Mutations at the interface of a minibinder and a GIY-YIG protein

Target sequence: MKTKKELKEEYKQMKIPMGVFQIKNIVNNKVLIDNSIDMESKWNRHKMELKFGNHWNGSFQKDWNEYGEENFVFEVLSELKKKEVDNINYNKELKTLQQMVTKELNTESIYK

Starting binder sequence: MPRGERMNRAERRLFRFAVRFIYSYLRERGGRLRRVTRRMARRAARIYHRLYNREGVPLTEAFETAIARLARRLQ

The target was a GIY-YIG catalytic domain-containing protein from the Bacteroidota/Chlorobiota group. Its site centered on a helix bearing nonpolar Leu97, Met100 and Val101 between charged Glu93, Lys103 and Glu104, beside a strand and a loop carrying Lys81 and Lys83. The binder was a helical protein of 75 residues. All structures were computed models, and all binding outcomes were predictions rather than measurements.

The starting design served as the initial running best. P58L replaced a binder loop proline that rested against target Ile88. Owing to this mutation, the complex was predicted to weaken. The variant could not be placed reliably; perhaps proline's rigidity had helped shape the loop.

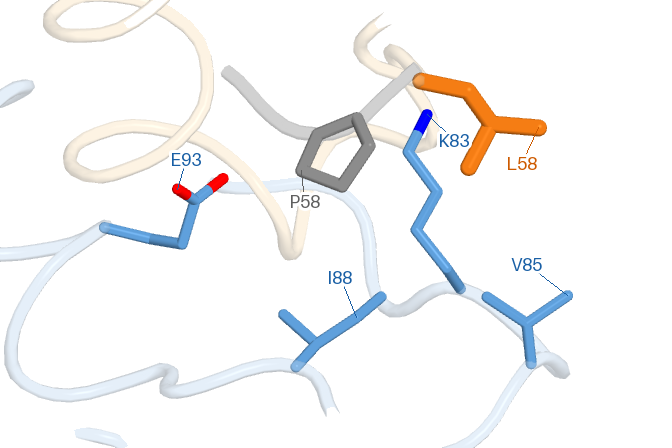
P58L overlaid on the earlier pose near target Lys83, Ile88 and Glu93, with the old side chain gray, the new one orange and target residues blue. The close-ups each come from a single predicted structure, whose polar contacts are dashed; a bond that most other predictions lack is treated as absent in the text.

Y52H/L59R changed binder Tyr52, which touched target Lys83, and binder Leu59, which lay against target Thr96, Leu97 and Met100. Both also made backbone hydrogen bonds. Swapping in the pair left a weaker predicted binder, with no dependable pose. Arginine may have suited the largely nonpolar patch poorly, but neither mutation was tested alone.

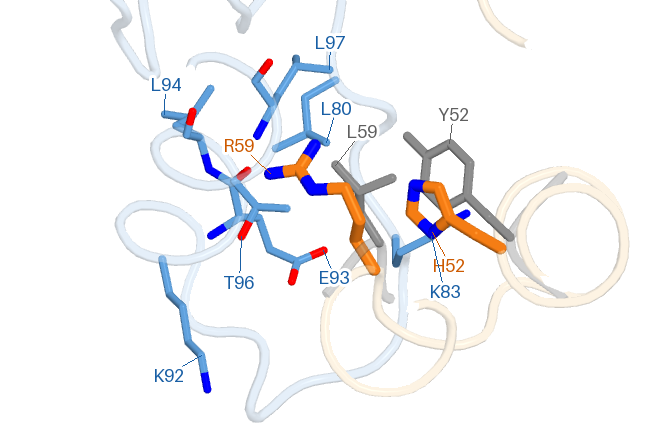
Y52H/L59R overlaid on the earlier pose near target Lys83, Glu93, Thr96 and Leu97.

E28Q neutralized binder Glu28, which formed a salt bridge with target Lys103. Here the mutation lowered predicted binding, and the new contacts were uncertain. Because glutamine is close to glutamate in size, the lost charge was the likely cause.

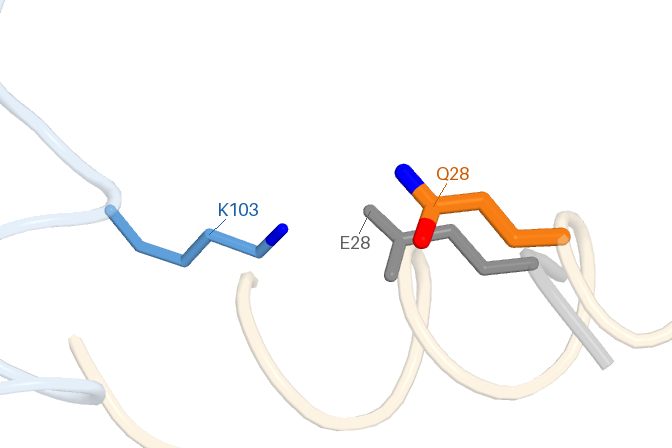
E28Q beside target Lys103.

E28A cut the same salt-bridging side chain to a methyl group. In models of the complex, this variant bound less favorably than the running best. Its placement was unclear, but the result again suggested a need for negative charge.

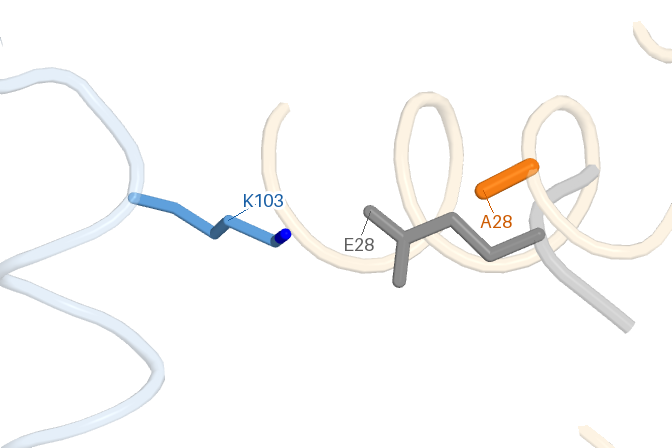
E28A beside target Lys103.

L14E put an acid in place of binder Leu14, which nestled against target Leu97 and Met100. Owing to L14E, the modeled complex strengthened, and the variant became the running best. Glu14 only grazed target Met100. Binder Tyr52 gained contact with target Leu80 and binder Arg54 approached the like-charged target Lys81, while binder Leu59 left target Met100 and binder Thr60 left target Lys92. The binder may have shifted toward the loop, though these contacts did not clearly explain the gain.

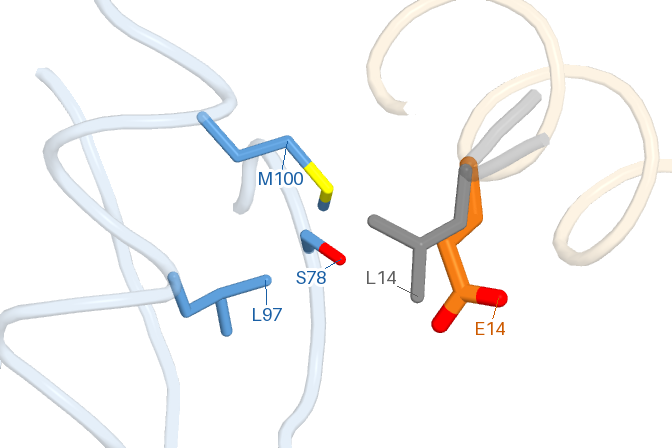
L14E near target Ser78, Leu97 and Met100.

E28K reversed the charge of the binder glutamate paired with target Lys103. Swapping in lysine left a far weaker predicted binder, without a trustworthy pose. Repulsion had probably replaced attraction, consistent with the milder losses from neutral residues.

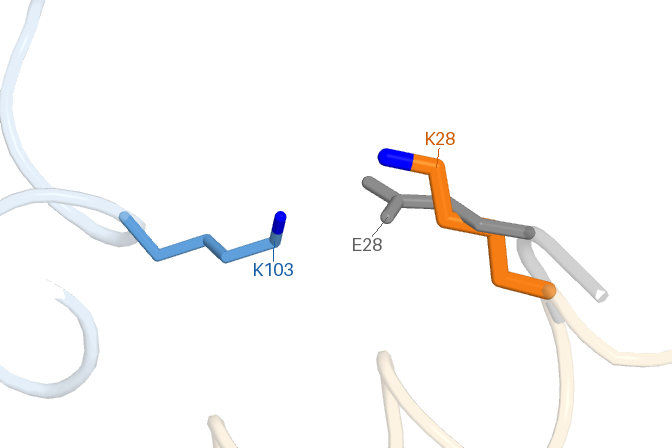
E28K beside target Lys103.

F17Y added a hydroxyl to binder Phe17, whose ring touched target Met100, Val101 and Glu104. Here the mutation raised predicted binding greatly and was carried forward with L14E. Tyr17 stayed against target Met100 and Val101 but left Glu104. A ring with a polar tip may have suited the patch's edge, although no new hydrogen bond accounted for the gain.

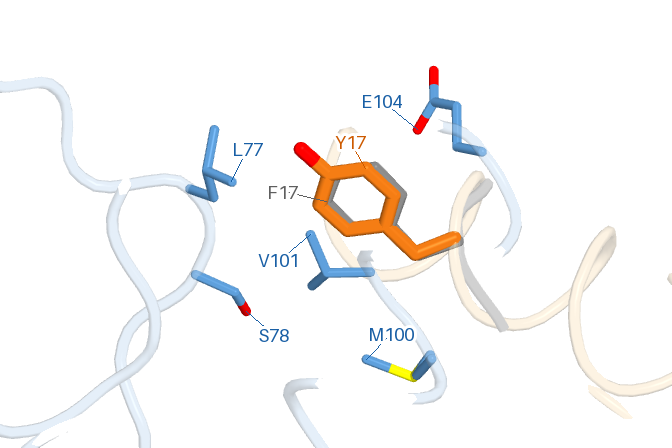
F17Y near target Leu77, Ser78, Met100, Val101 and Glu104.

E14L restored leucine where binder Glu14 now brushed target Ser78 and Met100. When modeled, this variant bound far less favorably than the running best. Leu14 regained target Leu97 and Met100, but binder Tyr52, Asn53 and Arg54 lost their contacts with target Lys81. Better local packing apparently came at the expense of the hold on the loop.

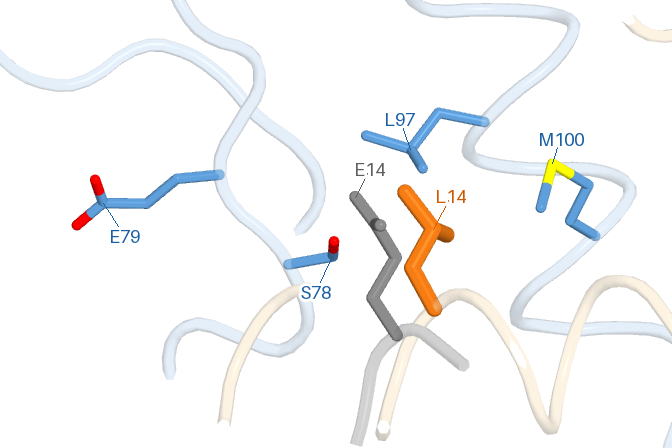
E14L near target Ser78, Glu79, Leu97 and Met100.

L59Y/T60Y enlarged binder Leu59, then seated against target Leu80, Thr96 and Leu97, and binder Thr60, hydrogen-bonded to target Glu93 and Thr96. Owing to the pair, the complex was predicted to weaken sharply. No reliable pose emerged; either ring, or both, may have crowded the interface.

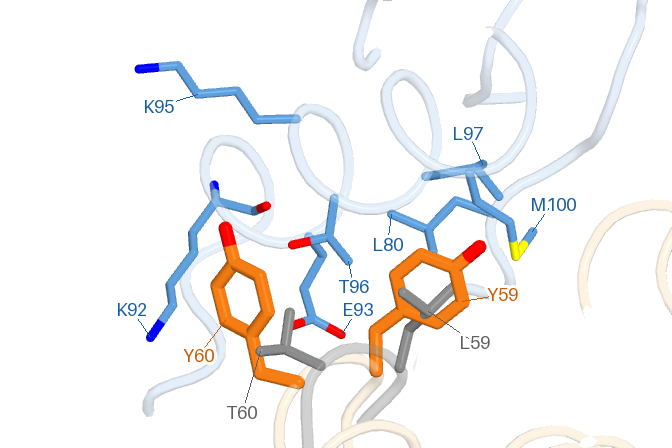
L59Y/T60Y overlaid on the earlier pose near target Leu80, Glu93, Thr96 and Leu97.

L59A removed most of the binder side chain touching target Leu80, Thr96 and Leu97. Swapping in alanine left a much weaker predicted binder. Its contacts were unresolved, but a methyl group probably could not fill leucine's space.

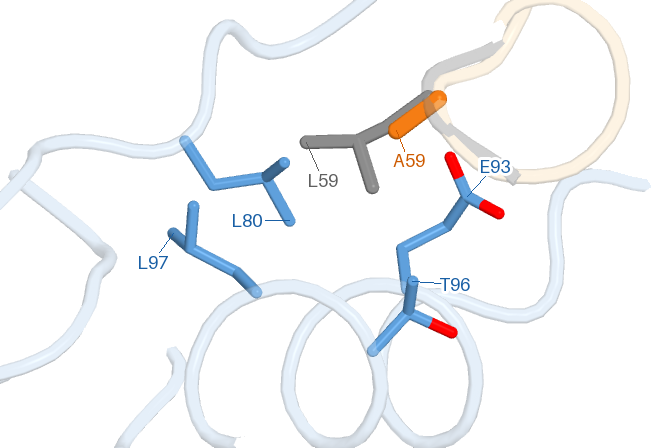
L59A overlaid on the earlier pose near target Leu80, Glu93, Thr96 and Leu97.

E11L made binder Glu11, by then salt-bridged to target Lys81, nonpolar. Here the mutation lowered predicted binding steeply and left the pose in doubt. Leucine could not pair with lysine's charge, which likely removed an anchor on the loop.

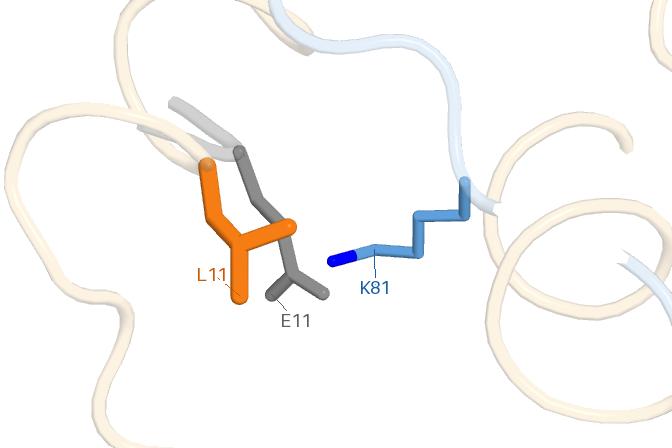
E11L beside target Lys81.

E11S replaced that salt-bridging glutamate with a small polar residue. In the computed complex, the variant bound far less favorably than the running best. Ser11 made no lasting target contact, and binder Tyr52 and Arg54 drew away from target Lys81. Polarity alone seemed insufficient without glutamate's charge and reach.

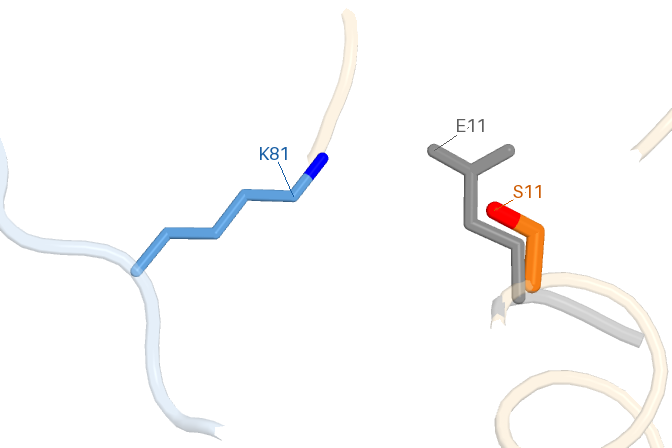
E11S beside target Lys81.

L59V shortened the binder leucine facing target Leu80, Thr96 and Leu97 while keeping it hydrophobic. Owing to this mutation, the modeled complex weakened greatly, and its arrangement was uncertain. Valine branches nearer the backbone, so this result and L59A suggested that leucine's length and shape mattered.

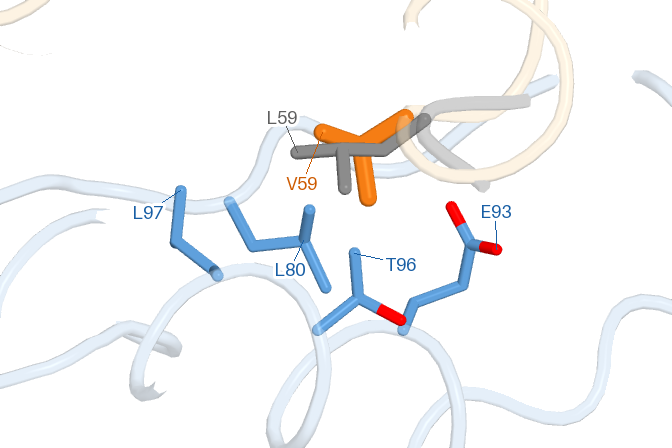
L59V near target Leu80, Glu93, Thr96 and Leu97.

Y17V removed the binder ring lying on target Met100 and Val101. Swapping in valine left a far weaker predicted binder. Val17 touched target Met100 and Glu104 but missed Val101, and binder Arg54 moved away from target Lys81. Valine was probably too small to cover the patch as tyrosine had.

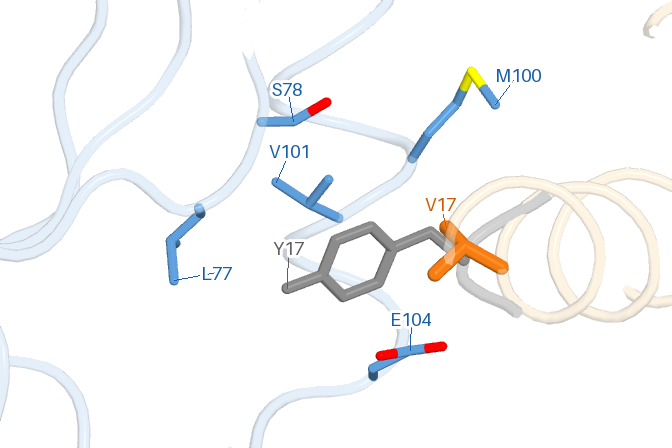
Y17V near target Leu77, Ser78, Met100, Val101 and Glu104.

T60E introduced an acid at binder Thr60, the hydrogen-bonding partner of target Glu93 and Thr96. Here predicted binding fell sharply, and no convincing pose was found. Glutamate plausibly disrupted those bonds and repelled target Glu93.

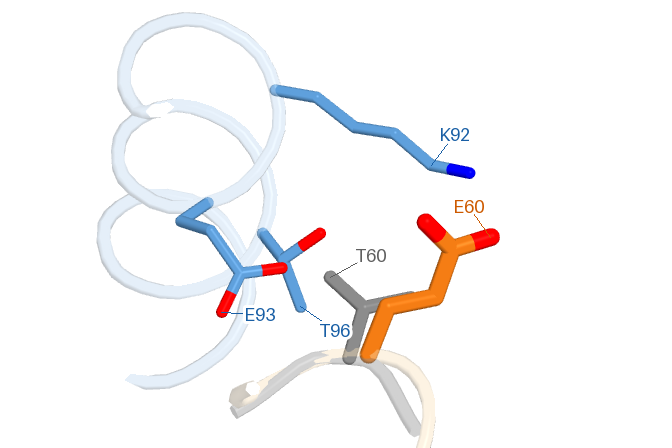
T60E overlaid on the earlier pose near target Lys92, Glu93 and Thr96.

P58L/F63L changed binder Pro58, against target Ile88, and binder Phe63, against target Met100. In models of the complex, the variant bound far more favorably than the running best and took its place. Leu58 touched target Lys83, Ile88 and Glu93, while Leu63 stayed on Met100. Binder Tyr48 gained packing with target Met100, as did binder Thr60 with target Thr96. Binder Asn53 added a backbone hydrogen bond to target Lys81, whereas binder Tyr52 released target Lys83. Broader packing may have helped, but P58L alone had hurt the starting design, so the gain could have reflected F63L, the pairing or the intervening mutations.

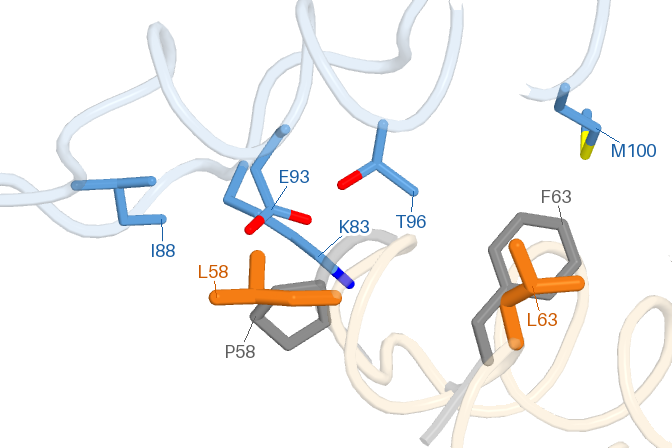
P58L/F63L near target Lys83, Ile88, Glu93, Thr96 and Met100.

Y48F removed the hydroxyl from binder Tyr48, which leaned on target Met100. With this mutation, the complex was predicted to stay about as strong, and the running best was retained. Phe48 still touched target Met100, although binder Asn53 lost its backbone hydrogen bond to target Lys81. The hydroxyl seemed to contribute little.

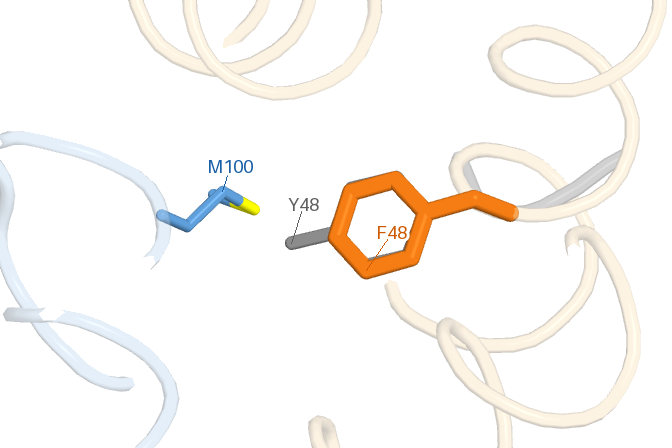
Y48F beside target Met100.

The best design overall carried L14E/F17Y/P58L/F63L. It was predicted to bind far better than the start, and its interface was modeled with confidence.

Final binder sequence: MPRGERMNRAERREFRYAVRFIYSYLRERGGRLRRVTRRMARRAARIYHRLYNREGVLLTEALETAIARLARRLQ

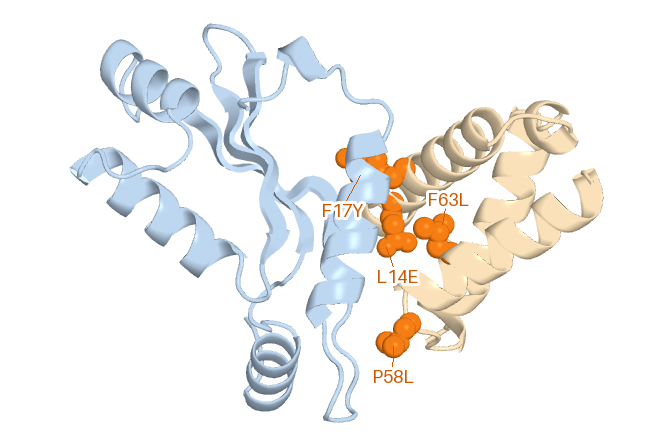
The final complex, with the target pale blue, the binder pale orange and side chains differing from the start as orange spheres.

The predictions favored a closely fitted nonpolar center: binder Tyr17 over target Met100 and Val101, binder Leu59 against target Leu80, Thr96 and Leu97, and binder Leu58 and Leu63 taken together. Either tyrosine or phenylalanine served at binder position 48. Binder Phe21 also covered target Met100, though it was never varied.

Around that center, they favored binder Glu11 and Glu28 opposite target Lys81 and Lys103, and binder Thr60 hydrogen-bonding to target Glu93 and Thr96. At binder position 14, they preferred glutamate despite leucine's fuller packing. They argued against neutralizing either lysine-facing acid, placing a positive charge at position 28, shrinking position 17 or 59, putting an acid at position 60, or installing bulky rings at 59 and 60 together.